Mutating an antibody Fv against TusB

The target is TusB from Pectobacterium carotovorum subsp. carotovorum: MLHTLSCSPYHADLDTLLRGLDKGDALVLLQDGVIAALAGGNIIHRLLDSAVPLYALRPDVVARGMTEQISNSAVLIGYNEFVQLTVEHPQQLAW

The starting Fv, with its heavy and light chains each numbered sequentially: VH: QVQLVQSGAEVKKPGASVKVSCKAFGYTFTSYNIHWVRQAPGQGLEWVGWINPRLGSTRYAQKFQGRVTMTRDTSISTAYMELSRLRSDDTAVYYCARGDRPLGIHALDYWGQGTMVTVSS VL: DIQMTQSPSSVSASVGDRVTIACQASQSIGNNLNWYQQRPGKAPQLLIYKASSLQSGVPSRFSGSGSGTDFTLTINSLQPEDFATYYCQQNDYHPSTFGGGTKLEIK

Backbone model:
């Protein structure tokens, strides 16, 4: 399953999101959701401890001036890579 | 067994480019990032960047931005690092290493044998 | 960039000794700290990830502790094969950074 987070992690039920992640899933951070990938915080460490790959949409990161502050363990992706992930994961769950 | 096998030593002149290869064995190549780390003679380890082989996405240390290009060929499970406009202080052993696995481990668990790149006039 | 400061830069010890190596990050990195062993002329090998988790195949005499900014690698009952240089690494902040290394010499 492809999970997406498009709102601020401070406005989302992060505990429920993390419990919903299974092996073989992926998490893509979009829009204000890219805040969850900021290095040095509790949120990013909880996401990186999960069993799923973590992606952040590069245009949304750049638009917020955050590129240098995104965790080194998160994969920055473009729109083409995001489309590829949606093909690889036919089921999607927005948070 | 997981193994990363790198291309052989290179001797280059300043201003040239070098392309080092890293062939992966014994695991699903697209499931891990490939990191590149260098070590100048008698010095410590310096991180260069990583490539995500599934998507081709890259991230480089700012010091190398504009001079390094990381690529991969998933059909032969091989990653590449190309460094251009070489300087004498680029003389180092260049390692590839796999990391960032989906099970919450963000460490470099298997390393290639290293490729010596010597830049001399 | 996050500075990773290792101490001591070198240490001499005898077989059977307990050795402690410190690593300090310039900002909090949570538990995102890895330790590597590099024997002379060889590639580094992962010892410990996430500050305290032992990599498969690593002897139990190695242990890691710490969180935030201050981390420790401990070798209990030093063996001859432990002669190497040890590096800490953080992979939380971009770019990933290594400590300067601690060279362990066996008397």

All structures and effects on binding here are computed rather than measured, and reflect how a structure prediction model judges the interface.

Round 1 combines heavy G99P and P102K with light Y93F and S96A. Heavy G99 has no steady contact, heavy P102 rests on target P53, light Y93 covers target A39 and G40, and light S96 grazes target N72. The set is computed to be neutral and is not kept. Lysine gives up P53, while phenylalanine preserves the tyrosine's contacts, suggesting that the hydroxyl is dispensable.

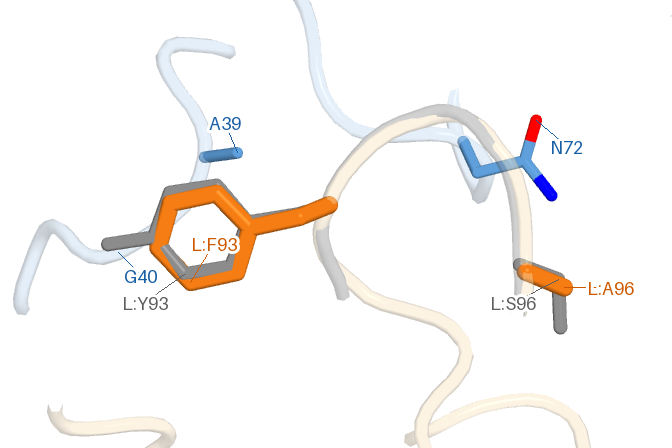
Light Y93F and S96A, with old side chains gray and new ones orange, beside target A39, G40 and N72 in blue. Here and below, any dashes link polar atoms that lie close in one sampled model; the text goes by what most predictions agree on, which may be fewer bonds.

Round 2 makes heavy S57M and P102L and light I29S. Heavy S57 hydrogen-bonds to the backbone of target L76, heavy P102 meets target P53, and light I29 brushes target H45. Predicted binding is essentially unchanged, so the start stands. Methionine trades the hydrogen bond for packing against target V75, I77 and E81, perhaps an even exchange.

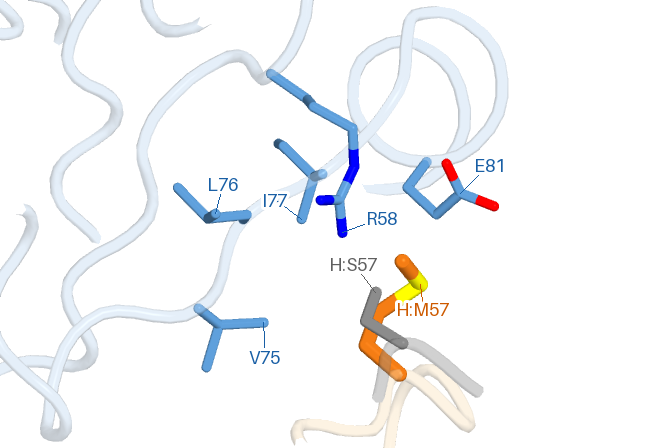
Heavy S57M with target V75, L76, I77 and E81.

Round 3 tries light G30Q, K50N and D92Y. G30 grazes target H45, K50 forms a salt bridge with target D49, and D92 hydrogen-bonds to target G40, H45, S71 and N72. Neither gain nor loss is predicted, and the mutations are dropped. Glutamine bonds to H45 and tyrosine spreads onto target A39, I44 and L48, which may offset the vanished salt bridge.

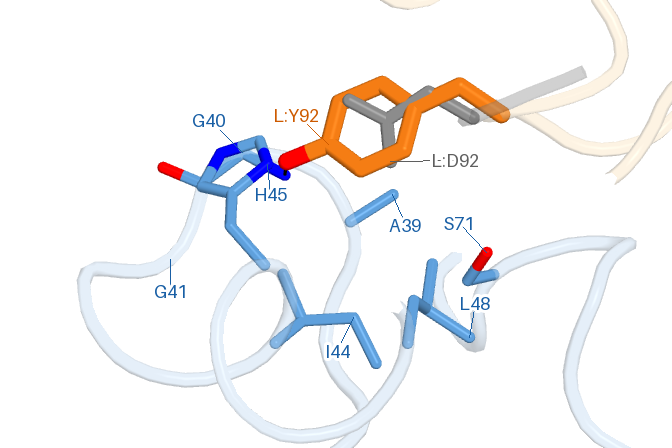
Light D92Y with target A39, G40, I44, H45 and L48.

Round 4 joins heavy S57M, R59L and H106M. S57 bonds to target L76, R59 to the backbone of target T67, I70 and S71, and H106 to target L48 and S73. The result is a predicted loss. Methionine 57 packs as in the neutral round 2, so suspicion falls on the other mutations. Neither leucine nor methionine can replace the hydrogen bonds that arginine and histidine supply.

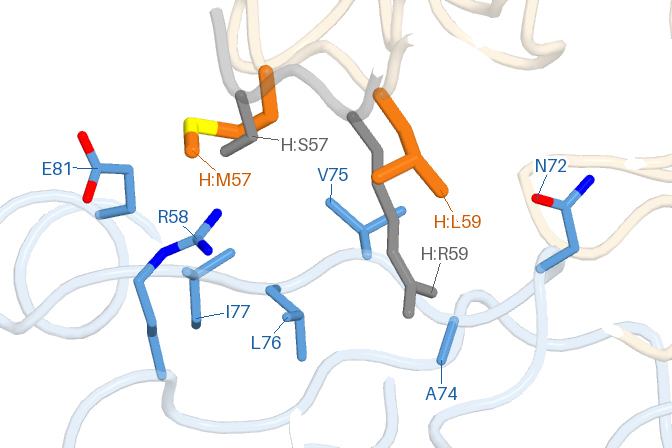
Heavy R59L and S57M with target N72, V75, I77 and E81.

Round 5 introduces heavy L55F and S57I and light I29L. Heavy L55 lies against target Y55, E81, Q84 and L85, heavy S57 bonds to target L76, and light I29 skims target H45. This is a predicted gain, and the variant becomes the best design so far. Phenylalanine adds target I77 to the leucine's contacts, isoleucine covers target V75, I77 and E81, and light L29 stays peripheral. The two CDR-H2 side chains probably bury more nonpolar surface where a target strand meets a helix, though their contributions cannot be separated.

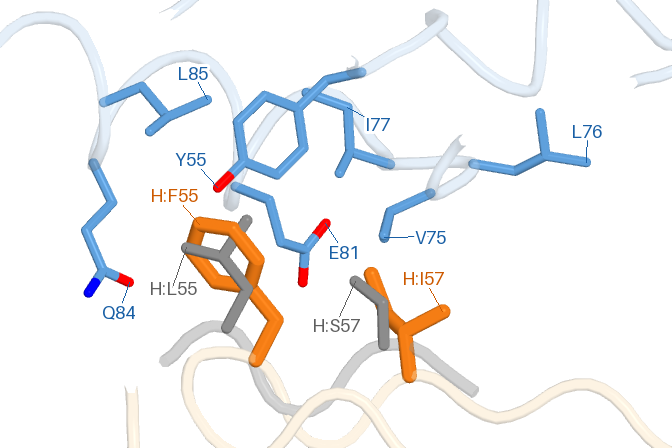
Heavy L55F and S57I with target Y55, V75, I77, E81, Q84 and L85.

Round 6 tests heavy L103A with light Y93F and H94N. Heavy L103 only just reaches target A51, light Y93 covers target A39 and G40, and light H94 bonds to target N72. The computed effect is negligible, and nothing is kept. Asparagine loses that bond, but heavy P102 gains a backbone hydrogen bond to target V52, possibly compensating.

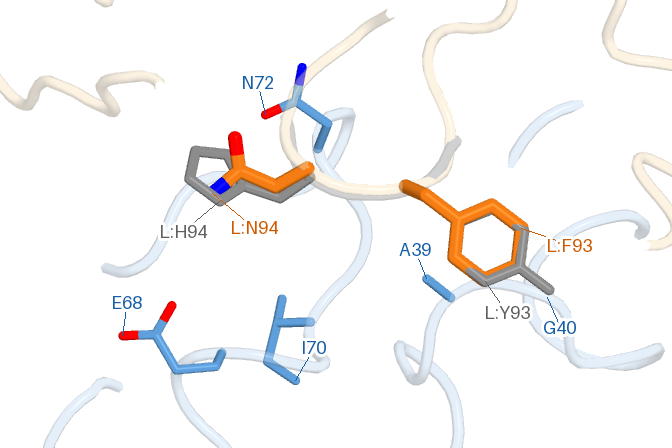
Light Y93F and H94N with target A39, G40 and N72.

Round 7 brings together heavy N33K and R54K and light Y93F. Heavy N33 grazes target V75, heavy R54 pairs with target E88, and light Y93 sits on target A39 and G40. The set is computed to be slightly favorable, and all three mutations carry forward. Heavy K54 keeps the salt bridge and light F93 keeps the packing. Heavy K33 is long enough to hydrogen-bond to the backbone of target N72 and S73, a plausible but unisolated source of the gain.

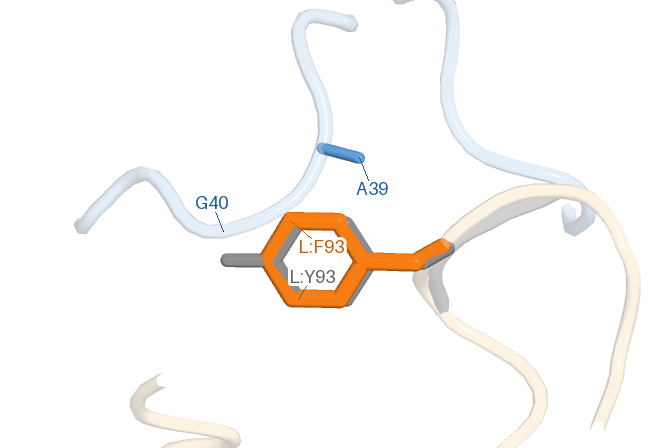
Light Y93F with target A39 and G40.

Round 8 makes heavy R101I, P102Y and I105V and light N32A. Heavy P102 now lacks a steady partner, while heavy R101, heavy I105 and light N32 merely brush target A51, L48 and H45, respectively. A slight predicted gain makes this the best design so far. Heavy I101 settles on target A51, V52 and P53, heavy Y102 on A51, heavy V105 on L48, and light A32 on H45. Turning glancing contacts into closer, largely nonpolar packing is the likely benefit.

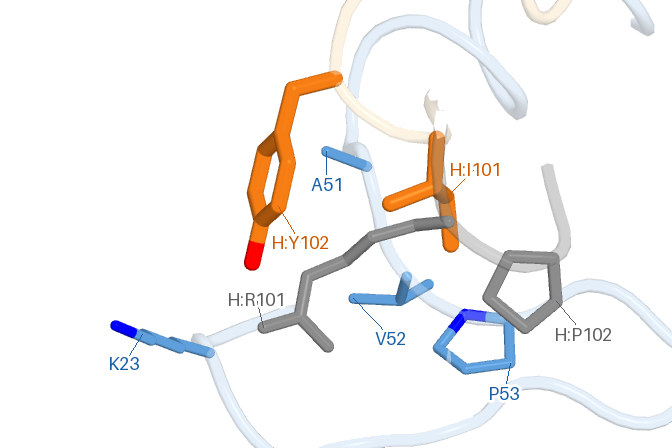
Heavy R101I and P102Y with target A51, V52 and P53.

Round 9 combines heavy I57F, I101A and Y102L with light H94L. Heavy I57 covers target V75, I77 and E81, heavy I101 and Y102 share the target's A51 loop, and light H94 bonds to target N72. The combination is computed to be unfavorable. Phenylalanine adds target R58 and heavy L102 retains A51, but alanine leaves the loop and light L94 cannot make the histidine's bond. Those missing contacts may outweigh the added one.

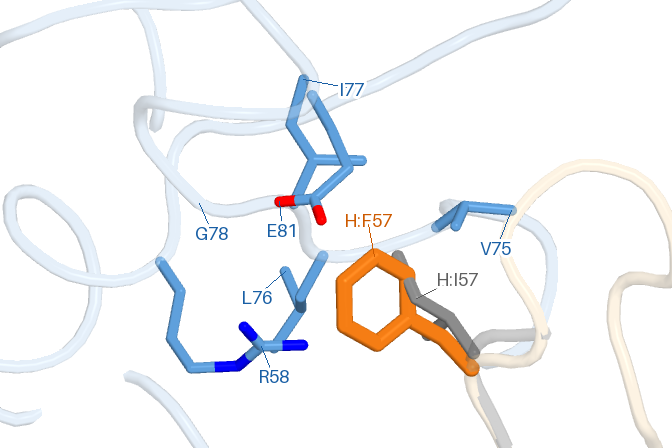
Heavy I57F with target R58, V75, I77 and E81.

Round 10 tries heavy G104K and H106Y and light N91L. Heavy G104 skims target L48 and D49, heavy H106 rests on target S73, and light N91 bonds to target N72. A loss is predicted. Tyrosine keeps S73, but leucine forfeits the N72 bond, lysine scarcely reaches the target, and heavy I101 slips off target A51 and V52. Replacing the flexible glycine may reshape CDR-H3.

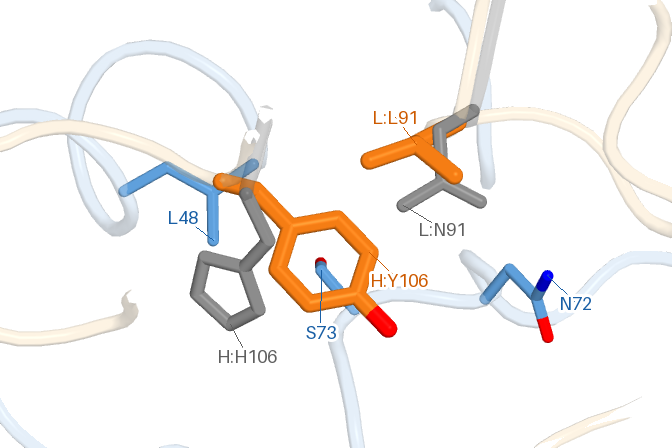
Heavy H106Y and light N91L with target L48, N72 and S73.

Round 11 introduces heavy I57W and I101W and light A32V. The isoleucines cover the target's V75 strand and A51 loop, respectively, and the alanine meets target H45. The predicted loss is large. Both tryptophans and the valine still contact their sites, while heavy F55 loses target Q84 and light D92 stops packing against H45. Crowding is a reasonable guess, but the contacts alone do not explain so large an effect.

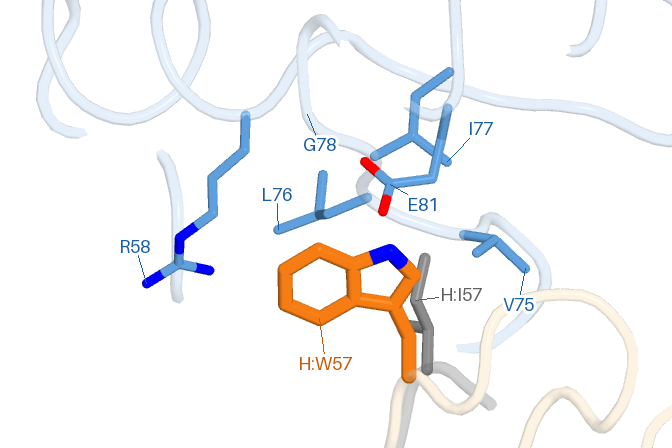
Heavy I57W with target V75, I77 and E81.

Round 12 tests heavy K33F and N52I with light A32Q and D92N. Heavy K33 bonds to target N72 and S73, heavy N52 touches target V75, and both light residues contact target H45. The outcome is computed to be neutral, and the set is not adopted. Both new heavy residues lie on V75, glutamine meets target L48, and light N92 retains bonds to target S71 and N72. New packing can apparently stand in for the lysine's hydrogen bonds.

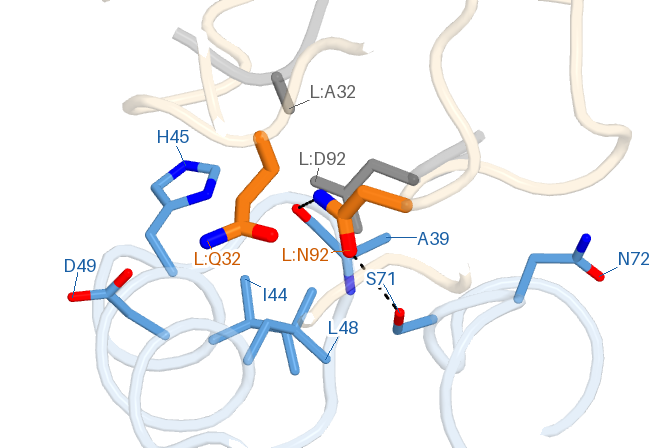
Light D92N and A32Q with target A39, H45, L48, S71 and N72.

Round 13 makes heavy W50K and light F93Y and S96H. Heavy W50 bonds to target N72 and leans on target V75, light F93 covers target A39 and G40, and light S96 grazes N72. These mutations are computed to be strongly unfavorable. All three new residues bond to N72, yet heavy positions 50 and 52 lose V75, and heavy W47 loses N72. Extra hydrogen bonds seem a poor substitute for the tryptophan's packing, and histidine may also crowd the site.

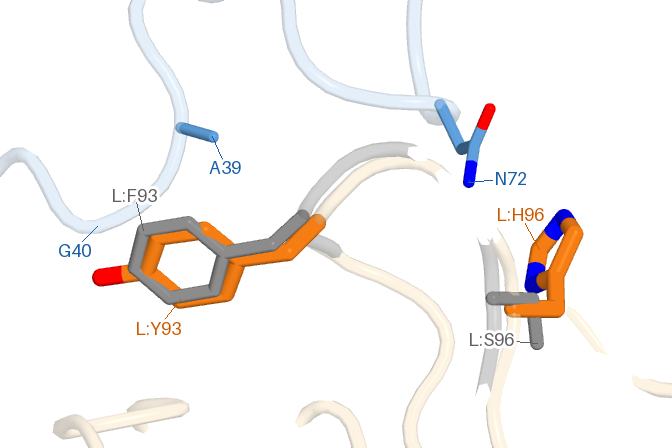
Light F93Y and S96H with target A39, G40 and N72.

Round 14 combines heavy F55K and H106Q with light L29Y and S96H. Heavy F55 lies across target Y55, I77, E81, Q84 and L85, heavy H106 meets target S73, and light L29 and S96 brush target H45 and N72. A large predicted loss follows. The Fv can no longer be placed reliably, so its new contacts are unknown. A charge on the largely nonpolar patch could be responsible, as could light S96H, which round 13 shares.

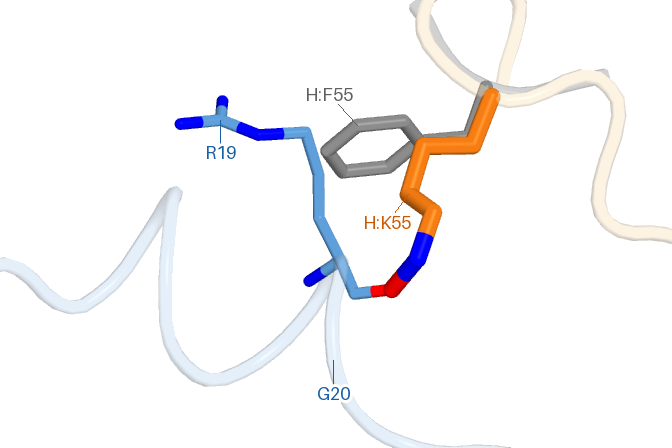
Heavy F55K with target R19 and G20, the earlier binder overlaid on the new pose.

Round 15 tries heavy N52L with light N31Y and D92H. Heavy N52 touches target V75, light N31 has no steady partner, and light D92 bonds to target G40, H45, S71 and N72. The set is computed to be unfavorable. Leucine keeps V75 and tyrosine gains target D49, but histidine drops the bonds to G40 and H45, and heavy I101 leaves the target's A51 loop entirely. Light D92N sheds those same bonds in a neutral set, so the lost loop packing may matter more.

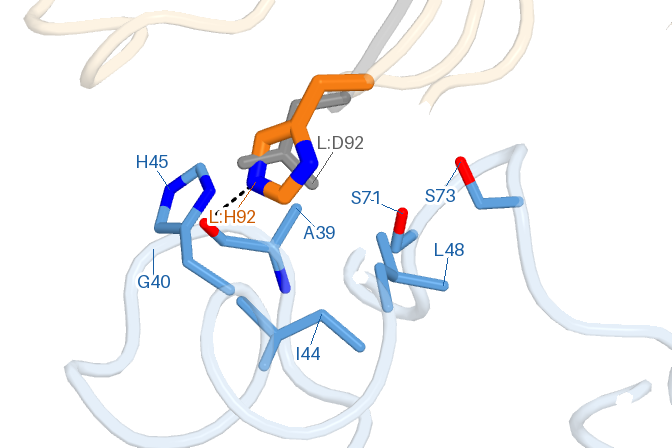
Light D92H with target A39, G40, I44, H45 and S71.

The best design overall comes from round 8, carries the mutations of rounds 5, 7 and 8, and shows a large predicted gain over the start: VH: QVQLVQSGAEVKKPGASVKVSCKAFGYTFTSYKIHWVRQAPGQGLEWVGWINPKFGITRYAQKFQGRVTMTRDTSISTAYMELSRLRSDDTAVYYCARGDIYLGVHALDYWGQGTMVTVSS VL: DIQMTQSPSSVSASVGDRVTIACQASQSLGNALNWYQQRPGKAPQLLIYKASSLQSGVPSRFSGSGSGTDFTLTINSLQPEDFATYYCQQNDFHPSTFGGGTKLEIK

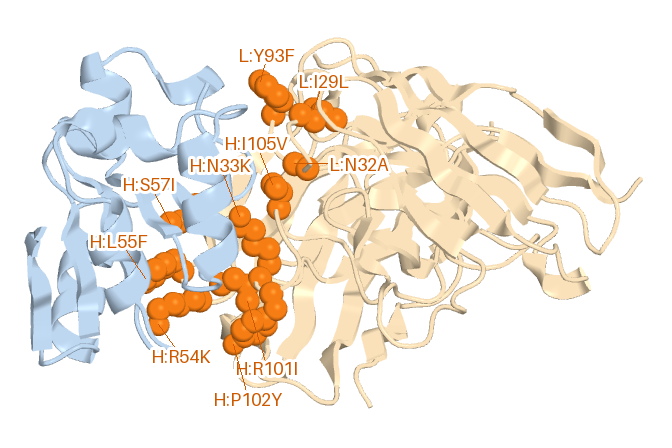
The whole final complex, with the target pale blue, the binder pale orange and side chains that differ from the start as orange spheres.

Against TusB, the predictions favor nonpolar packing on either side of a hydrogen-bonded loop. The target surface around Y55, V75, I77 and L85 suits tryptophan at heavy 50, phenylalanine at heavy 55 and isoleucine at heavy 57. The stretch from target H45 to P53 suits isoleucine at heavy 101, tyrosine at heavy 102, and compact residues at heavy 105 and light 32.

The target loop around N72 favors polar partners, namely heavy R59 and K33 and light N91, D92 and H94, although heavy 33 and light 92 and 94 tolerate some alternatives. Positive charges at heavy 54 and light 50 pair with target E88 and D49, and either phenylalanine or tyrosine serves at light 93.

Because the mutations come in groups, each preference is an inference. With that caution, the predictions argue against lysine at heavy 50, 55 or 104, leucine at heavy 59 or light 91 or 94, aromatic bulk at heavy 57, a very small or very large residue at heavy 101, and histidine at light 96.